Student: The target is a DUF370 domain-containing protein from Clostridia: MYVHLGGNVVVPDDEIIAVFNIDVKSSKDTSEFLRIAEEEGFIVKISDDNIKSFVITERNKKSIIYISPISSYTIIKRALKYSE

The starting design is a 68-residue minibinder: QPNVLEVRDRKGGTIFVYLRGRSADEMERIIEEIIAAFPGLSPESVAELRSQARRAVERERERERRRQ

Here is the predicted structure of the unmutated complex.
């Protein structure tokens, strides 16, 4: 099933690995990882402002990190609602 | 919520790891990937994540045995 991450973006629930609220960025190591991932093109920014979470997905060993205006709790709730 | 792990880090973050629909071997791989990707997680948060993951993996391995 598909999970809406904000804007026009949906992802299959079976590609979701982890969801973090934005406050996890407080670590310098985590912030540096996300900066490098952005430079390498692994990041999809759904919104430029009002950012609440980031969502890690994986399909066929390819990872995409979505920067989402939807809270981590809401995303998990959506994933559980559409799963049996 | 079974097979969705929730860990609150002391530095102010909540992490959800989504393991639903995964085999026990996939769960183990995903947990190690998450820990490796976020070296800023406190040792306490890593220990809690591993503890929750171990319980989820054990439940799924039992289910896999019963399906045979």
């Amino acid at each position: 099933m598909y999970v809406h991450l904000g804007g026009n973006v949906v992802v299959p629930d079976d590609e979701i690995i982890a969801v973090f609220n934005i406050d996890v960025k407080s670590s310098k190591d985590t912030s540096e990882f996300l900066r490098i991932a952005e430079e390498e093109g692994f990041i999809v920014k759904i919104s430029d402002d009002n950012i609440k979470s980031f969502v890690i997905t994986e399909r066929n060993k390819k990872s995409i990190i979505y920067i989402s205006p939807i809270s981590s709790y809401t995303i998990i709730k959506r994933a559980l609602k559409y799963s049996e | 919520q079974p097979n969705v792990l929730e860990v609150r880090d002391r530095k102010g973050g909540t992490i959800f790891v989504y393991l639903r629909g995964r085999s026990a071997d996939e769960m183990e791989r995903i947990i190690e990937e998450i820990i490796a990707a976020f070296p800023g997680l406190s040792p306490e948060s890593v220990a809690e994540l591993r503890s929750q993951a171990r319980r989820a993996v054990e439940r799924e391995r039992e289910r896999e045995r019963r399906r045979q």

How does it sit?

Tutor: Its second strand pairs with the target's backbone, binder Thr14, Phe16 and Tyr18 hydrogen-bonding to target Asn21, Val19 and Ile17. Binder Ile15 and Phe38 lie against target Phe20, while binder Arg22 reaches the backbone of target Asp14 and Ile16. All structures and outcomes here are predictions, with no measurements behind them.

Student: Binder Gly40, in a loop, grazes target Asp29. How does G40N alter the interaction?

Tutor: The predicted interaction is enhanced, so Asn40 is kept. It only brushes target Ser27 and Asp29, which hardly explains the gain, though binder Arg20 adds a hydrogen bond to the backbone of target Ser83.

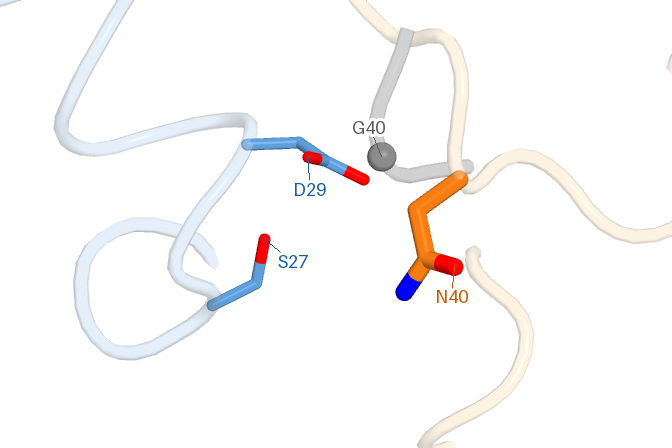
G40N beside target Ser27 and Asp29, with the old side chain gray, the new one orange and target residues blue. The close-ups each come from a single predicted structure, whose polar contacts are dashed; some don't hold up in repeat predictions, and the text doesn't count them.

Student: Binder Thr14 skims the target strand, Arg29 pairs with target Glu58, Ile30 meets target Ile17, and Phe38 covers target Phe20, Val24 and Ile56. Does T14A+R29H+I30A+F38V sacrifice binding strength?

Tutor: Yes, predicted strength falls sharply, and no reliable pose emerges. Smaller hydrophobic side chains and a lost salt bridge could both contribute.

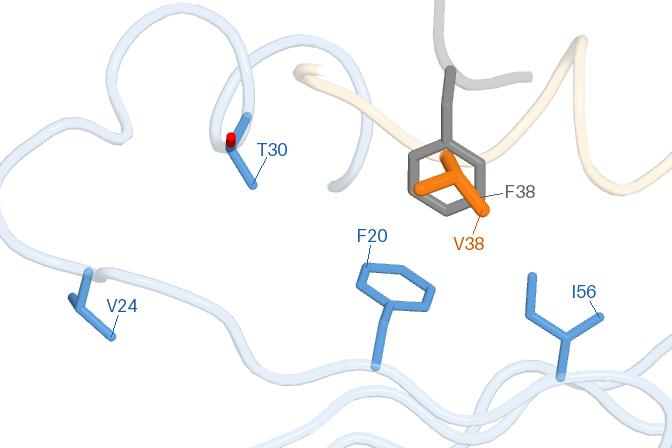
F38V beside target Phe20, Val24 and Ile56.

Student: Binder Ile34, on the first helix, lightly touches target Ile17 and Ala18. How should I34Q rank against the best design so far?

Tutor: Below it in predicted binding. Gln34 does rest against target Ile17, but a polar amide probably suits that nonpolar surface poorly.

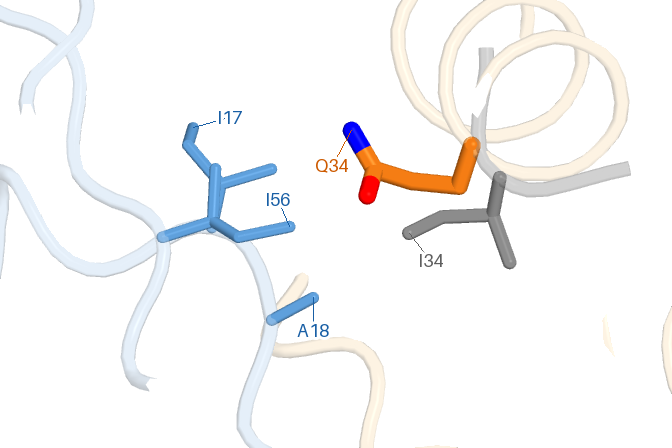
I34Q beside target Ile17, Ala18 and Ile56.

Student: Binder Tyr18 hydrogen-bonds to target Asp13 and contacts target Ile16 and Ala79. What does Y18L do to the interaction?

Tutor: It is greatly diminished in the model. Leu18 keeps the backbone pairing and meets target Ile16 and Ile76, but the bond to target Asp13 disappears, as does binder Arg20's bond to the backbone of target Ser83. This arrangement may depend on those polar links.

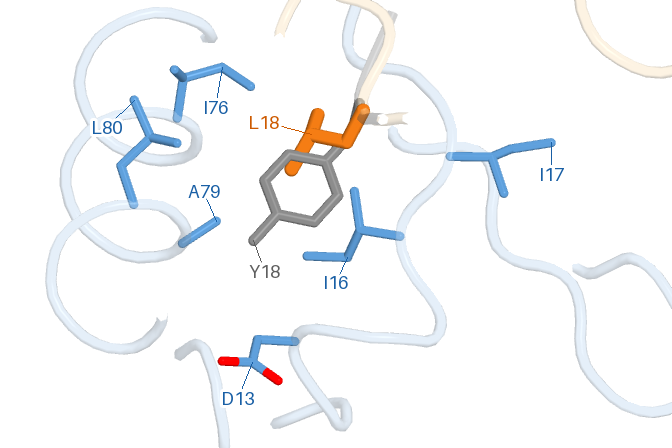
Y18L beside target Asp13, Ile16 and Ile76.

Student: Binder Arg22 bonds to the backbone of target Asp14 and Ile16. Does R22Y cost strength?

Tutor: Yes, a large loss is predicted, with no dependable placement of the binder. Tyrosine probably cannot mimic arginine's ability to donate hydrogen bonds to several backbone carbonyls.

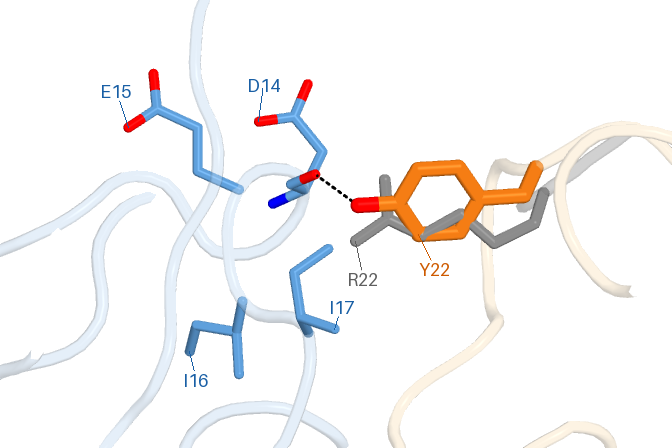
R22Y beside target Asp14 and Ile16.

Student: Binder Phe16 touches target Ser72, Tyr73 and Ile76, Tyr18 bonds to target Asp13, and Arg20 to target Asp13 and Ser83. Binder Ser23 has no lasting contact. Where does F16S+Y18F+R20P+S23P rank?

Tutor: Far below the best design so far, by prediction. Phe18 finds broad hydrophobic contact, but Ser16 retains only target Ile76 and its backbone bond, and neither proline engages. The new packing apparently cannot repay the losses.

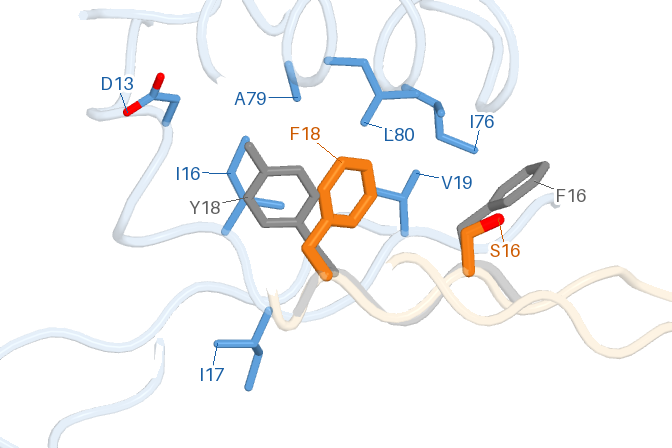
Y18F and F16S beside target Ile16, Val19 and Ile76.

Student: Binder Gly13 just grazes target Val24. With Phe16, Tyr18 and Arg20 placed as before, how does G13F+F16S+Y18L+R20P alter the interaction?

Tutor: The computed interaction is enhanced, and all four substitutions are carried forward with Asn40. The pose shifts: Phe13 settles against target Phe20 and Phe33, Pro20 meets target Leu80, and binder Lys11 forms a salt bridge with target Glu32. Ser16 and Leu18 maintain the strand pairing. Y18L hurt on its own, so context matters. The new aromatic packing may compensate, although this step does not isolate it.

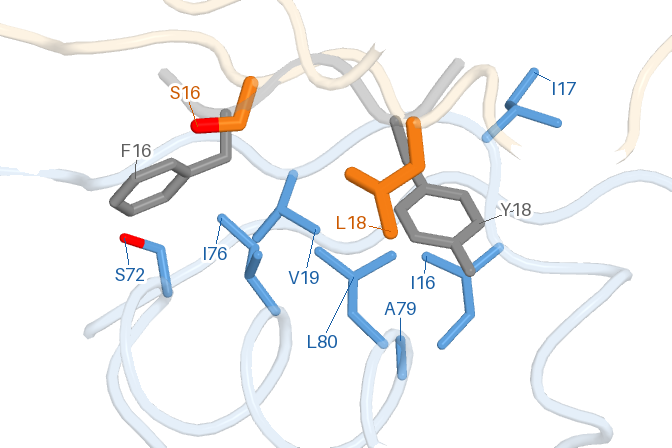
Y18L and F16S beside target Ile17, Val19 and Ile76.

Student: Binder Phe13 now touches target Phe20 and Phe33. Does F13I sacrifice strength?

Tutor: Yes, predicted strength drops. Ile13 keeps target Phe20 but misses target Phe33, suggesting that the ring's reach matters beyond its hydrophobicity.

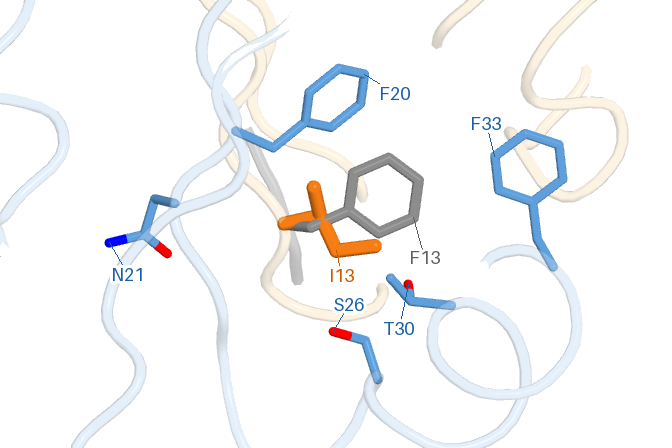
F13I beside target Phe20 and Phe33.

Student: Binder Leu18 and Arg22 bond to the target backbone, Glu33 sits near target Glu58, and Phe38 contacts target Phe20, Phe33, Ile36 and Ile56. How does L18K+R22E+E33D+F38Y rank?

Tutor: Far below the best design so far in modelled binding, without a trustworthy pose. Glutamate cannot replace arginine as a donor, and tyrosine brings a hydroxyl to a nonpolar patch, but the blame cannot be divided.

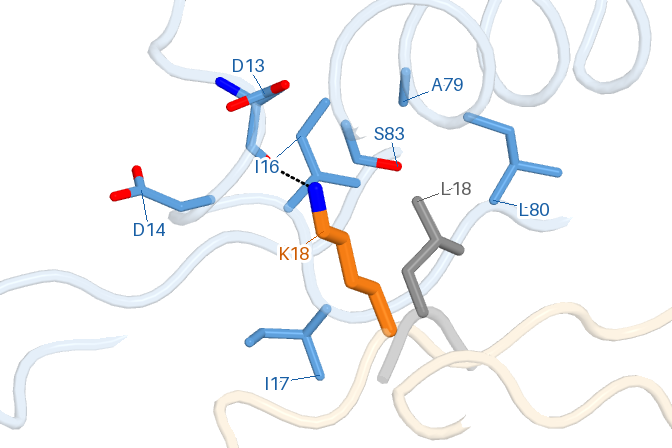
L18K beside target Ile16, Ile17 and Leu80.

Student: What does F38M alone do, at that same patch?

Tutor: The predicted interaction is greatly diminished. Met38 retains target Phe20 and Phe33 but loses target Ile36 and Ile56. A flexible chain probably fills this space less well than a broad ring.

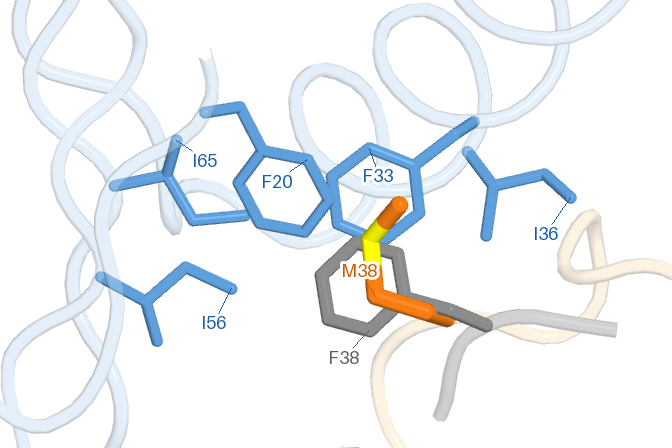
F38M beside target Phe20, Phe33, Ile36 and Ile56.

Student: Binder Phe13 spans target Phe20 and Phe33, binder Thr14 and Leu18 pair with the target strand, and Asn40 now rests on target Glu32 and Ile36. Does F13L+T14I+L18M+N40A give up strength?

Tutor: Yes, weaker binding is expected. Met18 gains hydrophobic contacts, but Leu13 misses target Phe33, Ala40 scarcely reaches target Glu32, and binder Lys11 loses its salt bridge. Those losses seem to outweigh the gain.

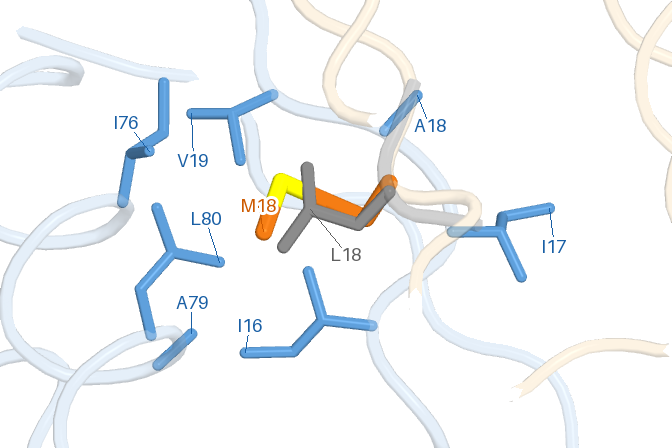
L18M beside target Ile16, Ile76 and Leu80.

Student: Binder Ser16 bonds to target Val19 and touches target Ile76, with binder Phe13, Leu18 and Asn40 as just described. Where does F13G+S16F+L18Y+N40G stand?

Tutor: Far below the best design so far in the predictions. The pose shifts, and Phe16 and Tyr18 regain contacts around target Tyr73 and Ala79. However, the binder loses Phe13's packing, Lys11's salt bridge and Phe38's contact with target Ile36, which together appear more valuable.

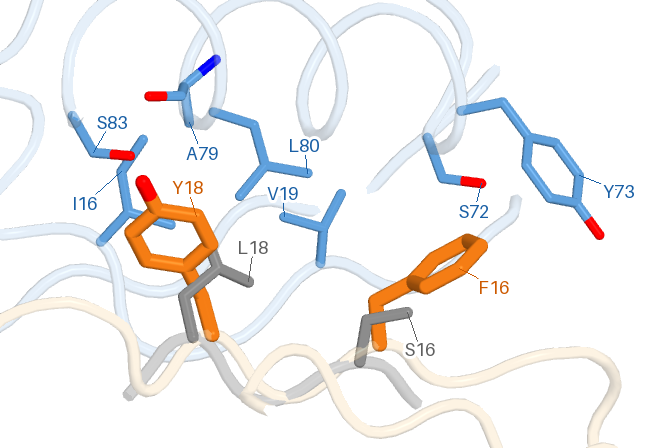
L18Y and S16F beside target Tyr73, Ala79 and Leu80.

Student: Binder Pro20 leans on target Leu80 and Asn40 on target Glu32 and Ile36, while binder Ser16 and Leu18 pair with the strand. How does S16T+L18Y+P20A+N40G change the interaction?

Tutor: It is greatly diminished, as computed. Tyr18 adds packing, but Ala20 and Gly40 make no lasting contact. Binder Lys11's salt bridge and Arg22's bond to target Ile16 also go, so loosened loop contacts may be responsible.

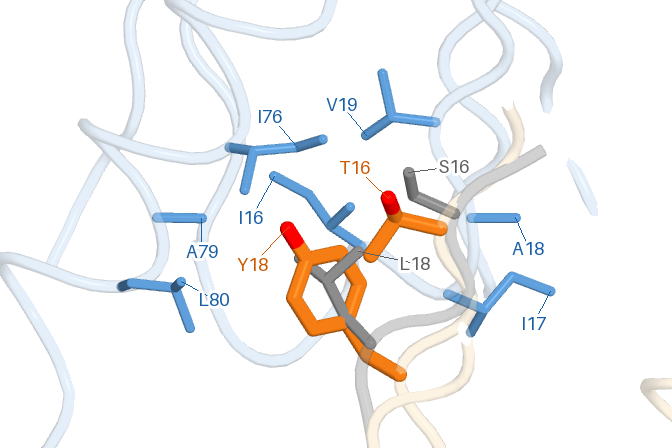
L18Y and S16T beside target Ile16, Val19 and Ile76.

Student: Binder Gln1 touches target Leu80. Does Q1S+F13A+S16L+L18Y, which also changes the ring on target Phe33 and those strand-pairing residues, sacrifice strength?

Tutor: Yes, heavily in the model, and no convincing pose remains. Removing the Phe13 ring is a plausible contributor, given F13I.

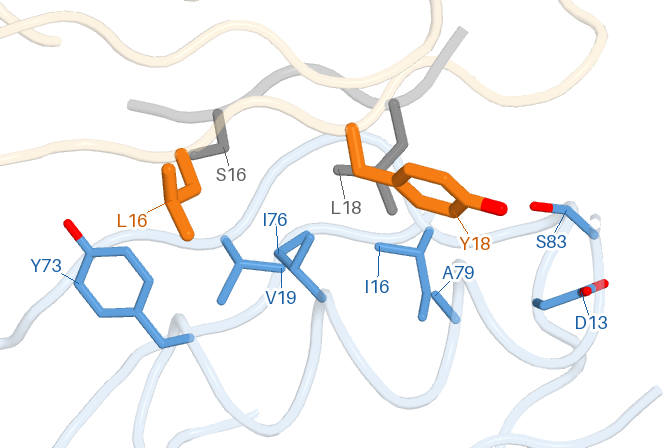
L18Y and S16L beside target Ile16, Tyr73 and Ile76.

Student: Binder Ile15 lies against target Phe20. How should I15L rank?

Tutor: About level with the best design so far in predicted binding, so Ile15 stays. Leu15 makes the same contact, suggesting that either hydrophobic shape fits.

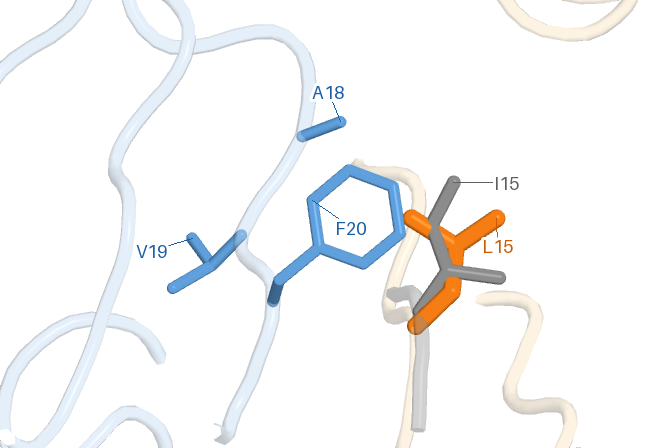
I15L beside target Ala18, Val19 and Phe20.

Student: Binder Ser16 contacts target Val19 and Ile76. How does S16I affect the interaction?

Tutor: The modelled interaction is diminished. The isoleucine keeps both contacts, while binder Leu18 gains packing and binder Ile34 leaves target Ala18. These changes offer no clear explanation.

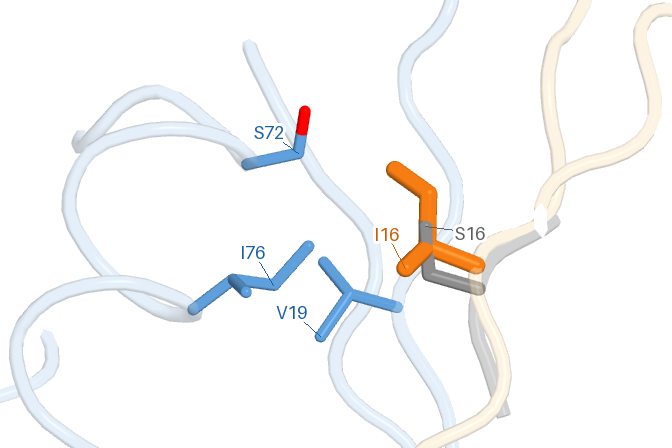
S16I beside target Val19, Ser72 and Ile76.

Student: Binder Val4 touches target Leu80, binder Phe13 and Ile15 share target Phe20, and Ala37 meets target Glu40. Does V4L+F13M+I15D+A37Y cost strength?

Tutor: Yes, predicted binding is far weaker, with no settled pose. Putting aspartate's charge against target Phe20 is one likely cause, though the other substitutions may contribute.

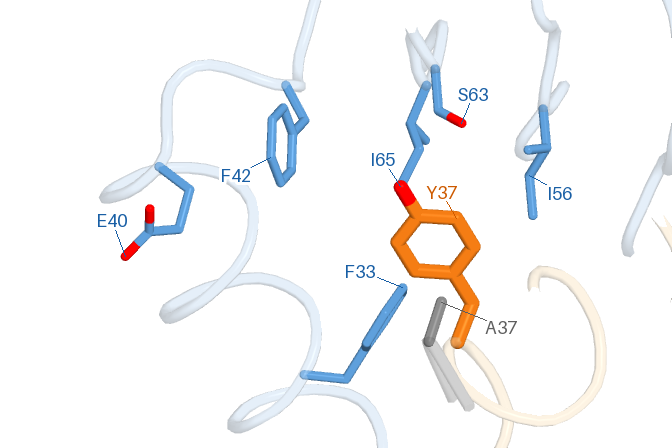
A37Y beside target Phe33, Glu40 and Phe42.

Student: Binder Ile15 meets target Phe20, Arg22 holds the target backbone, Glu33 neighbors target Glu58, and Ile34 touches target Ala18. Where does I15L+R22V+E33H+I34L rank?

Tutor: Far below the best design so far, by prediction, and its placement is uncertain. I15L alone was tolerated, and E33H removes a like-charge pairing, so suspicion falls mainly on losing Arg22, as with R22Y.

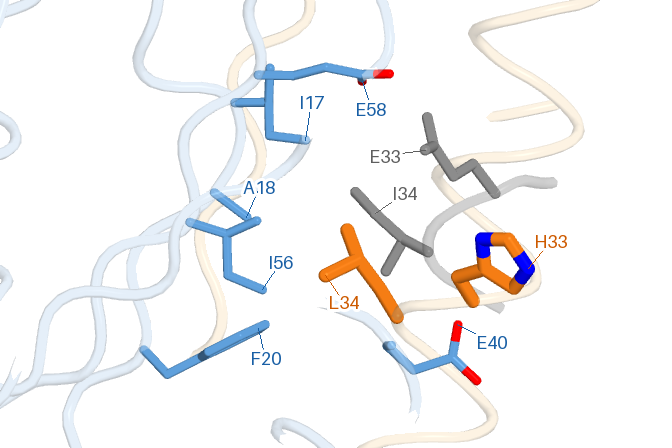
I34L and E33H beside target Ala18, Ile56 and Glu58.

Student: Binder Phe13 and Phe38 share target Phe20 and Phe33, while binder Leu18 and Ile30 contact target Ile17. How does F13E+L18F+I30Y+F38L alter the interaction?

Tutor: It is predicted to be greatly diminished, with no reliable pose. Replacing both rings, one with a charge, probably disrupts the hydrophobic cluster.

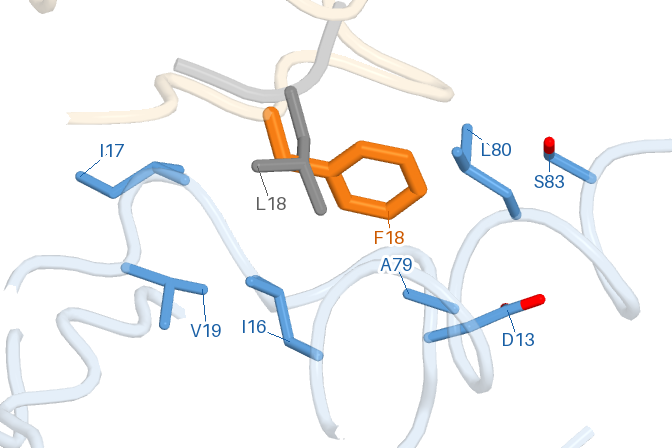
L18F beside target Ile16, Ile17 and Ala79.

Student: Which design is best overall?

Tutor: The one carrying G13F+F16S+Y18L+R20P+G40N, predicted to bind far better than the start, with a confidently modelled interface: QPNVLEVRDRKGFTISVLLPGRSADEMERIIEEIIAAFPNLSPESVAELRSQARRAVERERERERRRQ

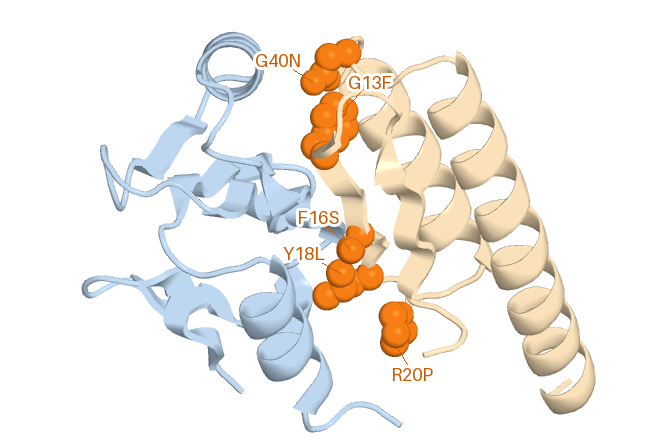
The final complex, with the target pale blue, the binder pale orange and side chains that differ from the start as orange spheres.

Student: What does this target want from a binder?

Tutor: The predictions favor a strand paired with target Ile17, Val19 and Asn21, supported by phenylalanines at binder positions 13 and 38 against target Phe20 and Phe33. Binder position 15 takes isoleucine or leucine, position 34 prefers isoleucine to glutamine, and Arg22 supplies hydrogen bonds to the target backbone. Binder Asn40 improves on glycine and, like Lys11, meets target Glu32. Binder Ser16, Leu18 and Pro20 are favored as a set with Phe13, without evidence that each helps alone.

They argue against replacing either phenylalanine or Arg22, putting charge on the hydrophobic patch, or exchanging Ser16 for isoleucine. Extra packing at binder position 18 does not make up for losses elsewhere in these models.